# Mutating an antibody Fv against a Triticum NB-ARC domain-containing protein

The target was an NB-ARC domain-containing protein from Triticum, possibly a single domain of it.

Target sequence: MGLLFVPICNHLSSSLTLLGFSGNQEMERFTKEQEDALHLLVYLQKLKFIDFSKLQSFPAGLQKLTNLKELSVYSCPVVRSLPEDGLPKSLQELNVKYCGNSELKQQCEGLVGIIPNIRL

Starting Fv, with each chain numbered sequentially: VH: QVQLLESGGGLVQPGGSLRLSCAASGFTFDKYHMSWVRQAPGKGLEWVSGITRIRGTTYYADSVKGRFTISRDNSKNTLYLQMNSLRAEDTAVYYCARQEFSATGISYLDYWGQGTLVTVSS VL: QSVLTQPPSASGTPGQRVTISCSGSSSNIGRRDVSWYQQLPGTAPKLLIYKNNERPSGVPDRFSGSKSGTSASLAISGLQSEDEADYYCSAYRFSKFEHVFGGGTKLTVL

The two are predicted to dock like this:
């Protein structure tokens, strides 16, 4: 679980523009250390979490990813809410498809016209 | 220069209905989220409902959910609050407020109308 | 229940500095920006402070805001008789699209 971020983020922090994770069946939330490692990726433009069956929330501090254009939380059925810290100003696309949670979908509808492309 | 003018308040019996209006001027209405906030006599401020600028997605405080309906007509620069199944505890001055909003999690109510009084009494 | 707690009253004399507190929980104020509203007697509320410490145009710099941990504070320096009003803190719940107000503080200028 903790290995998902730390060694990859430290290695690629200055050059990585796209990062995706898939098929995690154990992770329920991001640790502070994972969030800190993610924030090192200052050039990141695309971030994807795919098929996280137990993940309950977005990582904290996403507003700090000032180059992020695309955020996908795809097939993550128990993510129930947008991050309370907000989303980065740079965000052009938010994808929450196949997260069968009506609360998350209604929250994302409130961002229509603020984030240009929202996929529900 | 920004003006918000509420109307439609009055005396109504419990179980009755009222429709409040808020006429907006001095700004581009469809670029702002809007909210209703109420204040019972001698009491504090309570947020009631909000509506987004483009799709008109609506949000409600639990105390009014299912009884009140917020709406907007951007062609008339007007915000509405339909209040049904009114109760004595809904007695308040109702304020229309303009809402600044950002996806970064920042929001506040930067301009307020002068309010319209709703009294729910037998 | 109010998520945000304010003292019901505060007082000061002209020229003094007075502070008004706003207390929440670690999950509320600790993660959210705080706004302050002034309500002069018989009038509508007015935005006084947003984003914890920012003043809209027209608000004098003797009004200042701060936030630390689970608490926020409004400070009024050089207190004037026209500052006699009710003051409300507020936080925005981004995931719920809702505003939460404190109970209000009645400031009396003696």
């Amino acid at each position: 679980m903790g290995l998902l971020f730390v060694p990859i983020c430290n290695h690629l922090s200055s050059s990585l523009t796209l990062l995706g994770f898939s098929g995690n069946q154990e992770m329920e939330r991001f640790t502070k250390e994972q969030e800190d490692a993610l924030h090192l990726l200052v050039y990141l433009q695309k971030l994807k979490f795919i098929d996280f069956s137990k993940l309950q929330s977005f990582p904290a501090g996403l507003q700090k990813l000032t180059n992020l254009k695309e955020l996908s939380v795809y097939s993550c059925p128990v993510v129930r809410s947008l991050p309370e810290d907000g989303l980065p100003k740079s965000l052009q696309e938010l994808n929450v498809k196949y997260c069968g949670n009506s609360e998350l979908k209604q929250q994302c509808e409130g961002l229509v016209g603020i984030i240009p492309n929202i996929r529900l | 220069q920004v003006q918000l003018l509420e109307s439609g308040g009055g005396l109504v019996q419990p179980g009755g209905s009222l429709r409040l209006s808020c006429a907006a001027s001095g700004f581009t209405f469809d670029k702002y989220h809007m909210s209703w906030v109420r204040q019972a006599p001698g009491k504090g401020l309570e947020w009631v409902s909000g509506i987004t600028r483009i799709r008109g997605t609506t949000y409600y405080a639990d105390s009014v959910k299912g009884r009140f309906t917020i709406s907007r007509d951007n062609s008339k620069n007007t915000l509405y609050l339909q209040m049904n199944s009114l109760r004595a505890e809904d007695t308040a001055v109702y304020y229309c407020a303009r809402q600044e909003f950002s996806a970064t999690g920042i929001s506040y109510l930067d301009y307020w109308g002068q309010g319209t009084l709703v009294t729910v009494s037998s | 229940q109010s998520v945000l707690t304010q003292p019901p009253s505060a007082s000061g004399t002209p020229g003094q500095r007075v502070t008004i507190s706003c207390s929440g929980s670690s999950s509320n104020i600790g993660r959210r920006d705080v706004s302050w509203y002034q309500q002069l007697p018989g009038t509508a509320p007015k935005l006084l402070i947003y984003k914890n410490n920012e003043r809209p145009s027209g608000v004098p710099d003797r009004f200042s805001g701060s936030k630390s941990g689970t608490s926020a504070s409004l400070a009024i320096s050089g207190l004037q008789s026209e500052d006699e009003a009710d003051y409300y803190c507020s936080a925005y719940r981004f995931s719920k699209f809702e505003h939460v107000f404190g109970g209000g503080t009645k400031l009396t200028v003696l």

Every structure and every effect on binding described here came from computation, not from experiment.

## Candidate 1: light-chain Phe94→Ile

Light-chain Phe94, in CDR-L3, rested against target Leu82, Gly86 and Leu111, and its backbone hydrogen-bonded to Glu84. Taken alone, the Ile variant was predicted to bind far less tightly than the incumbent, the best design so far. No reliable binding arrangement emerged. A shorter, β-branched side chain probably could not cover this hydrophobic patch as the flat ring did.

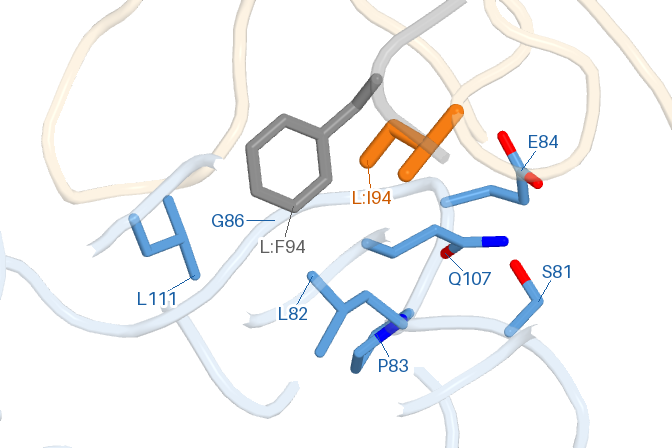
Light-chain Phe94→Ile near target Leu82, Gly86 and Leu111, with the old side chain gray, the new one orange and target residues blue. Each close-up shows one of several predicted models, with close polar atoms joined by dashes; only those that persist from model to model count as bonds in the text.

## Candidate 2: heavy-chain Arg55→Lys and light-chain Phe94→Leu

Heavy-chain Arg55, in CDR-H2, leaned on target Val112, while light-chain Phe94 covered the Leu82 and Leu111 patch. One would expect this variant to bind much more weakly than the incumbent. It could not be placed with confidence. Loss of the ring was again a plausible cause, although Lys55 may have contributed.

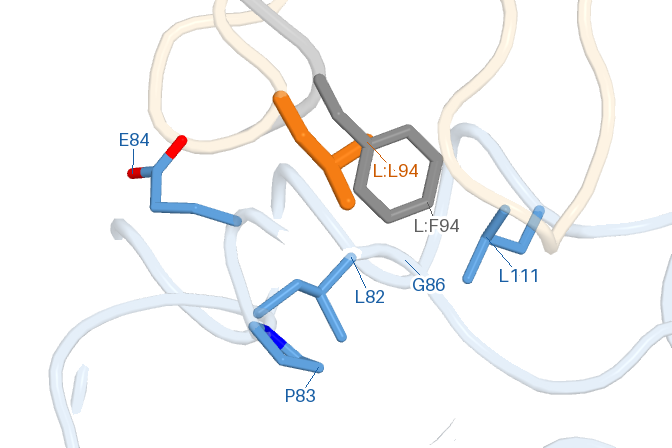
Light-chain Phe94→Leu beside target Leu82, Gly86 and Leu111.

## Candidate 3: light-chain Ser95→Gln

Light-chain Ser95 hydrogen-bonded to target Glu84 through its side chain, and to Glu84 and Gln107 through its backbone. With Gln, predicted affinity was essentially level, so the incumbent stayed. Gln95 kept the backbone bonds and reached Ser81 and the Leu82 backbone, but gave up the side-chain bond to Glu84. The exchanges apparently balanced.

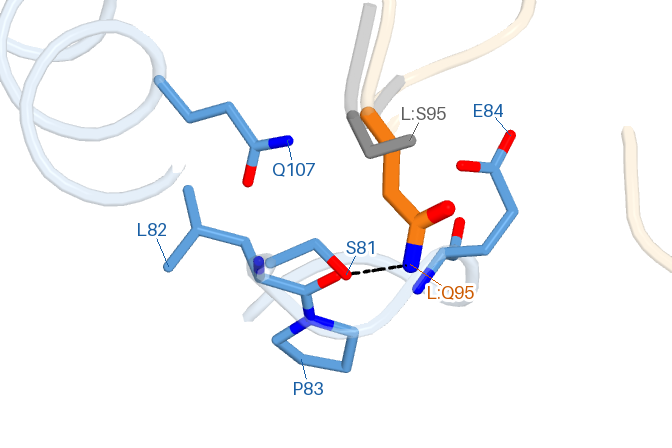
Light-chain Ser95→Gln among target Ser81, Leu82, Glu84 and Gln107.

## Candidate 4: heavy-chain Phe101→Tyr

Heavy-chain Phe101, in CDR-H3, lay against target Leu111 and Ile114. Given Tyr there, the variant was expected to fall short of the incumbent in binding. Its position on the target was uncertain. The added hydroxyl may have been hard to accommodate among nonpolar side chains.

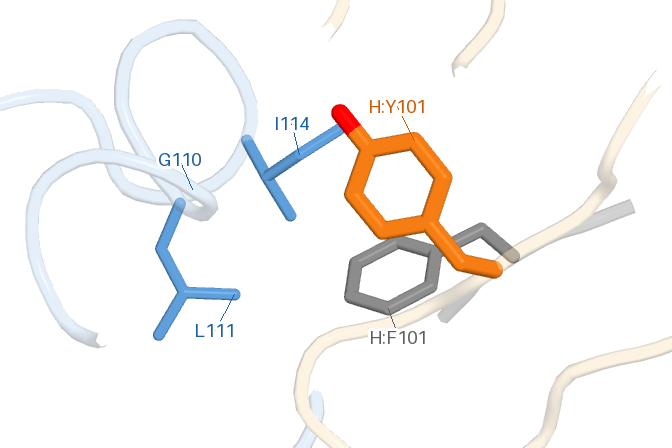
Heavy-chain Phe101→Tyr next to target Leu111 and Ile114.

## Candidate 5: heavy-chain Gly105→Ala and light-chain Ser95→Arg

Heavy-chain Gly105 only grazed target Gly86, and light-chain Ser95 bonded to Glu84 and Gln107. Together, the mutations were predicted to tighten binding, and this candidate became the incumbent.

Ala105 met target Asp85. Arg95 formed a salt bridge with Glu84, hydrogen-bonded to Ser81 and the Leu82 backbone, and lay along Gln107, although light-chain residues 94 and 95 lost their backbone bonds. Both a gap-filling methyl group and a positive charge could suit this acidic loop, and the comparison did not separate them.

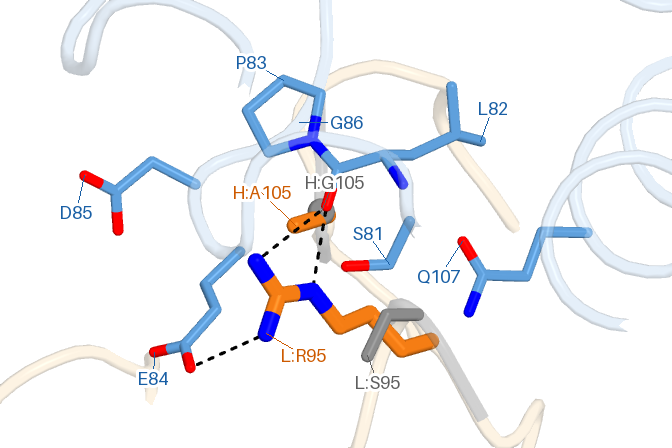
Light-chain Ser95→Arg and heavy-chain Gly105→Ala around target Ser81, Glu84, Asp85 and Gln107.

## Candidate 6: light-chain Arg31→Ser and Phe97→Met

Light-chain Arg31, in CDR-L1, formed a salt bridge with target Asp85, and light-chain Phe97 rested on Gly110. One would expect this variant to bind about as tightly as the incumbent, which was retained. Both new side chains made only glancing contact, but the backbones of light-chain Phe94 and Arg95 bonded to Glu84. Those gains may have offset the losses.

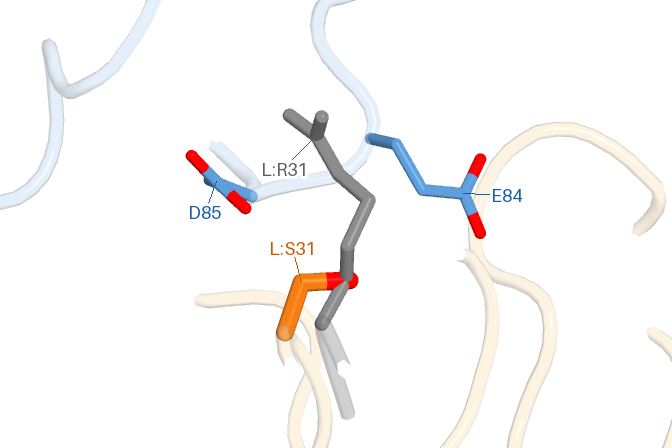
Light-chain Arg31→Ser near target Glu84 and Asp85.

## Candidate 7: light-chain Arg32→Lys and Phe94→Leu

Light-chain Arg32 formed salt bridges with target Glu84 and Asp85 and bonded to the Glu84 backbone. Light-chain Phe94 still covered Leu82, Gly86 and Leu111. Predicted affinity dropped steeply, and no dependable complex was obtained. Lys kept the charge but lacked arginine's broad hydrogen-bonding group. Either mutation could have been responsible, though every candidate lacking Phe94 had fared similarly.

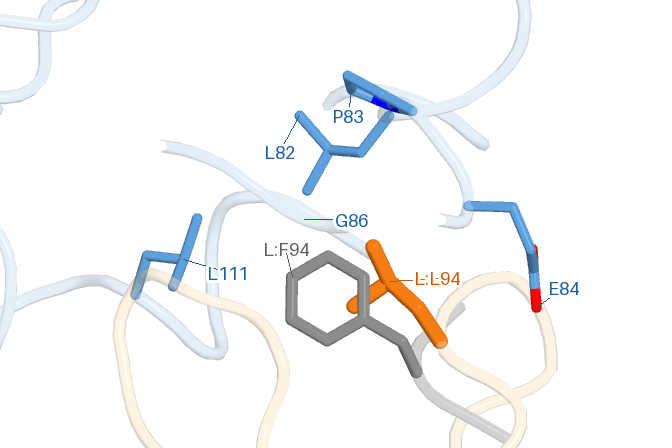
Light-chain Phe94→Leu facing target Leu82, Glu84, Gly86 and Leu111.

## Candidate 8: heavy-chain Ala105→Gly

Heavy-chain Ala105 touched target Asp85. Given the return to Gly, the variant was expected to trail the incumbent in binding. Gly105 merely brushed Gly86, and light-chain Arg32 lost its salt bridge with Glu84. Because light-chain Arg95 remained, this reversal isolated a contribution from Ala105, whose methyl group probably filled space or steadied CDR-H3.

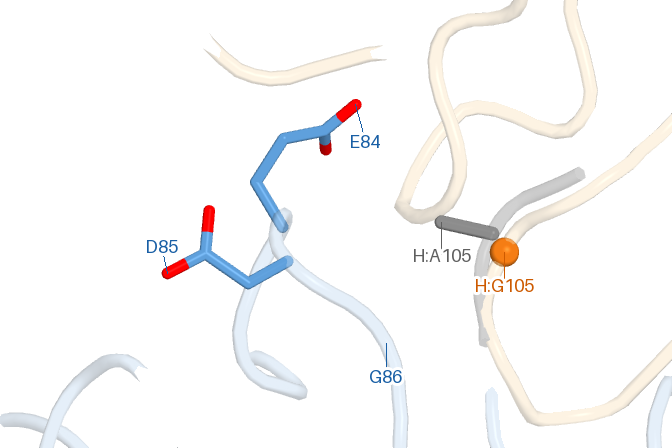
Heavy-chain Ala105→Gly beside target Asp85 and Gly86.

## Candidate 9: heavy-chain His33→Phe

Heavy-chain His33, in CDR-H1, made faint contact with target Gly110. Taken alone, the Phe variant was predicted to bind more tightly, and it replaced the incumbent. Phe33 reached Ile114 and light-chain Phe97 gained contact with Leu111, while heavy-chain Tyr59 lost its hold on Gln106. A nonpolar ring probably suited this hydrophobic surface better than a polar imidazole.

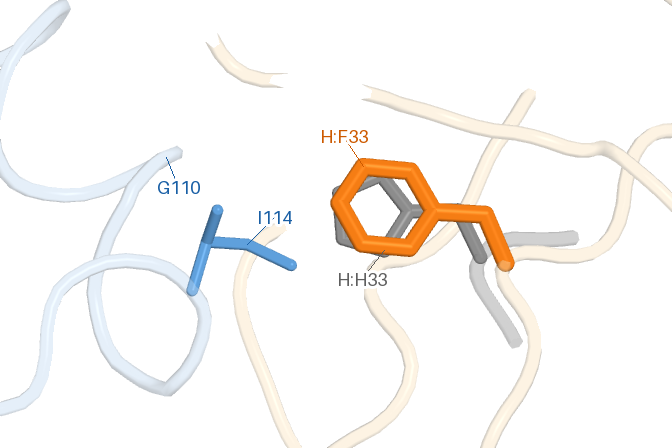
Heavy-chain His33→Phe near target Gly110 and Ile114.

## Candidate 10: heavy-chain Ala105→Tyr and light-chain Phe97→Trp

Heavy-chain Ala105 sat against target Asp85, and light-chain Phe97 against Gln107, Gly110 and Leu111. One would expect this variant to bind far more weakly than the incumbent.

Tyr105 spread over Glu84, Asp85 and Gly86 and bonded to the Pro83 backbone, and CDR-H1 and CDR-H2 gained contacts. However, Trp97 missed Leu111, light-chain Phe94 left Gly86, and heavy-chain Thr104 lost both Pro88 and its backbone bond with Leu87. One or both larger rings may have displaced the binder from more valuable contacts.

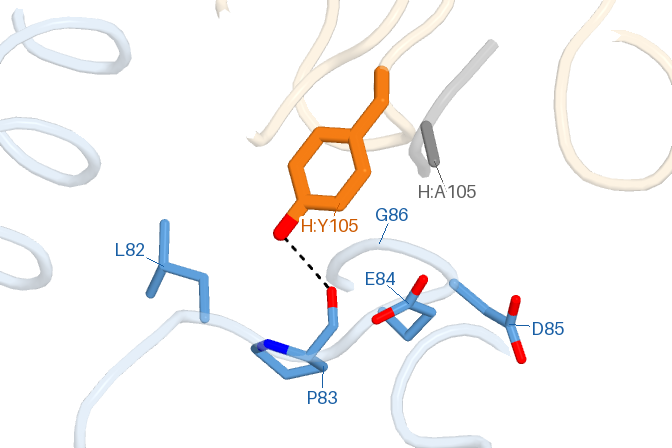
Heavy-chain Ala105→Tyr alongside target Pro83, Glu84, Asp85 and Gly86.

## Candidate 11: light-chain Arg95→Thr

In this incumbent, light-chain Arg95 touched target Ser81, Glu84 and Gln107 and bonded to the Leu82 backbone. With Thr, computed affinity hardly moved, and the mutation was not adopted. Thr95 bonded to Glu84 through both side chain and backbone. Nearby, light-chain Lys96 gained a salt bridge with Glu103, while Arg31 lost one with Glu84. Position 95 seemed to accept several polar solutions.

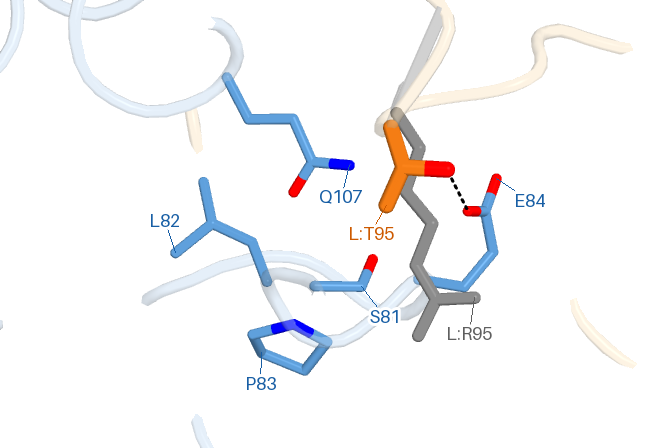
Light-chain Arg95→Thr among target Leu82, Glu84 and Gln107.

## Candidate 12: heavy-chain Tyr59→Met and light-chain Arg32→Thr

Heavy-chain Tyr59 now only skimmed target Gln106 and Gly110, and light-chain Arg32 scarcely reached Glu84. Given both mutations, the variant was expected to fall far below the incumbent in binding. No trustworthy placement was found. Such faint contacts did not explain the result, although removing a positive charge near the acidic loop may have mattered.

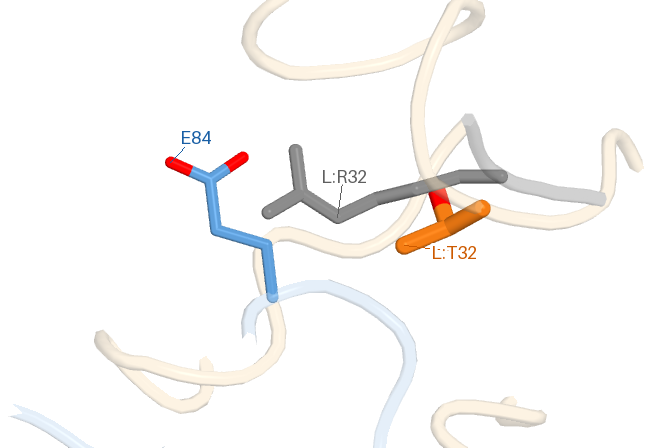
Light-chain Arg32→Thr near target Glu84.

## Candidate 13: light-chain Arg32→His and Phe97→Leu

Light-chain Arg32 lay at the edge of target Glu84, while light-chain Phe97 covered Gln107, Gly110 and Leu111. Together, the mutations were predicted to weaken binding greatly, and the complex could not be modelled confidently. Met had been tolerated at position 97 in an earlier design, which cast suspicion on the loss of Arg32, but Leu97 could not be cleared.

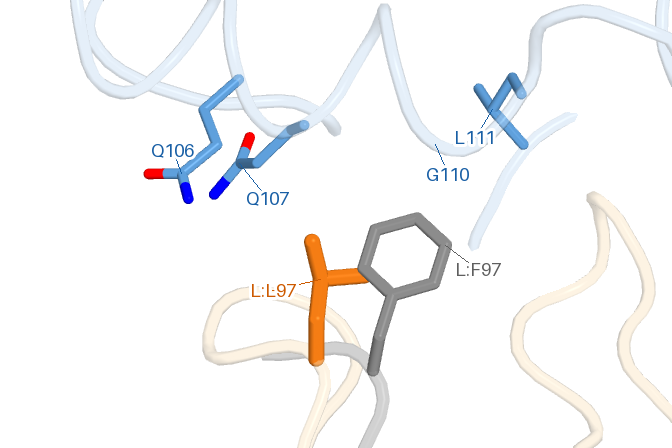
Light-chain Phe97→Leu against target Gln107, Gly110 and Leu111.

## Candidate 14: heavy-chain Ala103→Ile

Heavy-chain Ala103 shared a backbone-to-backbone hydrogen bond with target Leu87. One would expect the Ile variant to bind more tightly, and it became the incumbent. Ile103 kept that bond and nestled among Leu87, Pro88, Lys89, Ile114 and Ile115. Filling this largely nonpolar recess apparently outweighed the loss of a salt bridge between light-chain Arg31 and Glu84.

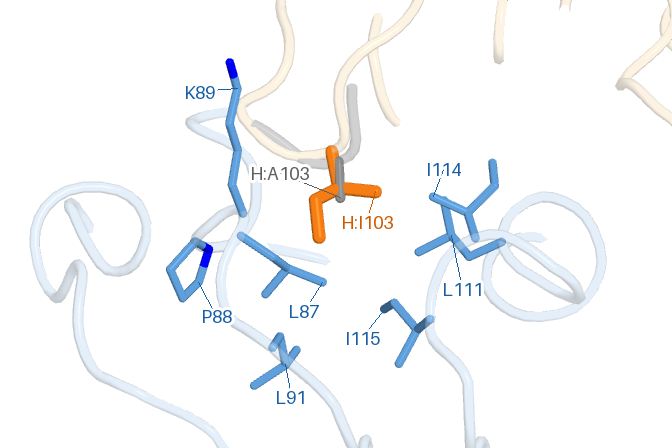
Heavy-chain Ala103→Ile among target Leu87, Pro88, Lys89, Ile114 and Ile115.

## Candidate 15: heavy-chain Phe101→His

Heavy-chain Phe101 still rested on target Leu111 and Ile114. With His, predicted affinity fell sharply. The smaller ring hardly reached either residue, and heavy-chain Thr57 lost contact with Gly110. As with Tyr, a polar group seemed unsuited to this hydrophobic site.

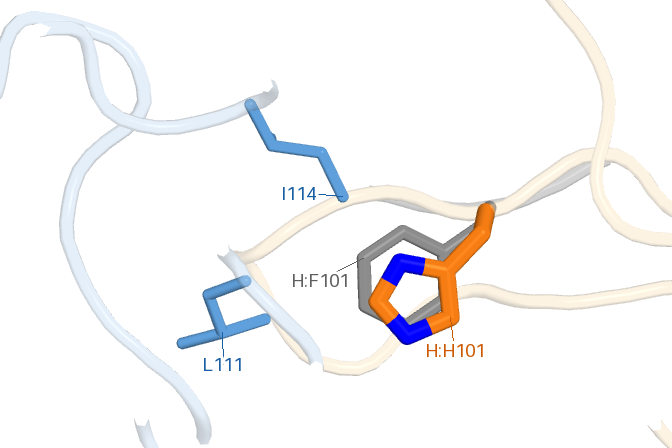
Heavy-chain Phe101→His next to target Leu111 and Ile114.

## Candidate 16: light-chain Tyr92→Phe

Light-chain Tyr92, in CDR-L3, had no persistent contact with the target. Given Phe there, the variant was expected to roughly equal the incumbent in binding, and was set aside. Phe92 just brushed Glu84, and small gains and losses appeared elsewhere. The hydroxyl probably contributed little.

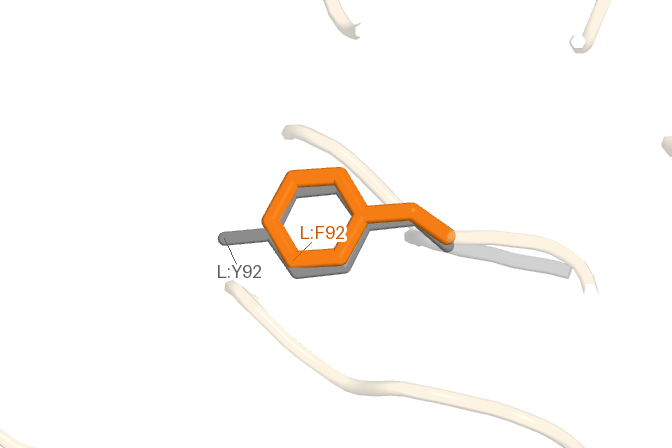
Light-chain Tyr92→Phe, with no target residue close enough to be drawn.

## Candidate 17: heavy-chain Thr104→Ser

Heavy-chain Thr104 touched target Gln63, Pro88 and Lys89 and bonded backbone to backbone with Leu87. Taken alone, the Ser variant was predicted to bind about as tightly, so the incumbent stood. Ser104 kept only the backbone bond, and light-chain Arg32 lost its salt bridge with Glu84. The backbone bond may have mattered more than the methyl group's contacts.

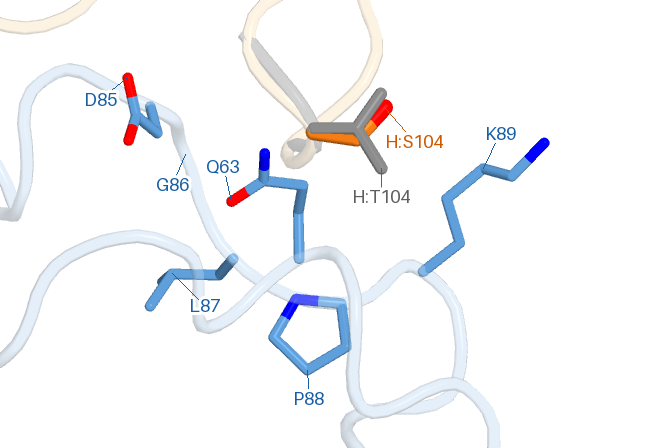
Heavy-chain Thr104→Ser near target Gln63, Leu87, Pro88 and Lys89.

## The final design

Candidate 14 was the best overall, carrying heavy-chain His33→Phe, Ala103→Ile and Gly105→Ala with light-chain Ser95→Arg. It was predicted to bind far more tightly than the starting Fv, and its interface was modelled with confidence.

Final sequence: VH: QVQLLESGGGLVQPGGSLRLSCAASGFTFDKYFMSWVRQAPGKGLEWVSGITRIRGTTYYADSVKGRFTISRDNSKNTLYLQMNSLRAEDTAVYYCARQEFSITAISYLDYWGQGTLVTVSS VL: QSVLTQPPSASGTPGQRVTISCSGSSSNIGRRDVSWYQQLPGTAPKLLIYKNNERPSGVPDRFSGSKSGTSASLAISGLQSEDEADYYCSAYRFRKFEHVFGGGTKLTVL

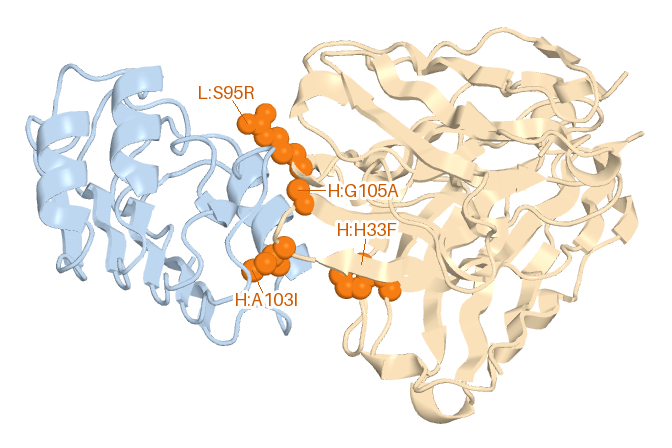
The final complex, with the target pale blue, the binder pale orange and side chains that differ from the start shown as orange spheres.

## What the predictions favored

The predictions favored nonpolar side chains over the target's hydrophobic surface. These were Phe at heavy-chain 33 and 101 against Ile114 and Leu111, Ile at heavy-chain 103 between the Leu87 loop and Ile115, and Phe at light-chain 94 over Leu82 and Gly86. Backbone bonds from heavy-chain 103 and 104 to target Leu87 accompanied this packing.

Beside target Glu84 and Asp85, they favored Ala over Gly at heavy-chain 105 and a polar residue, not necessarily charged, at light-chain 95. Keeping light-chain Arg32 looked prudent, although it was never mutated alone. Light-chain 92 and heavy-chain 104 tolerated conservative changes.

The changes to avoid were polar rings at heavy-chain 101, aliphatic replacements for light-chain Phe94, and the pairing of bulky rings at heavy-chain 105 and light-chain 97.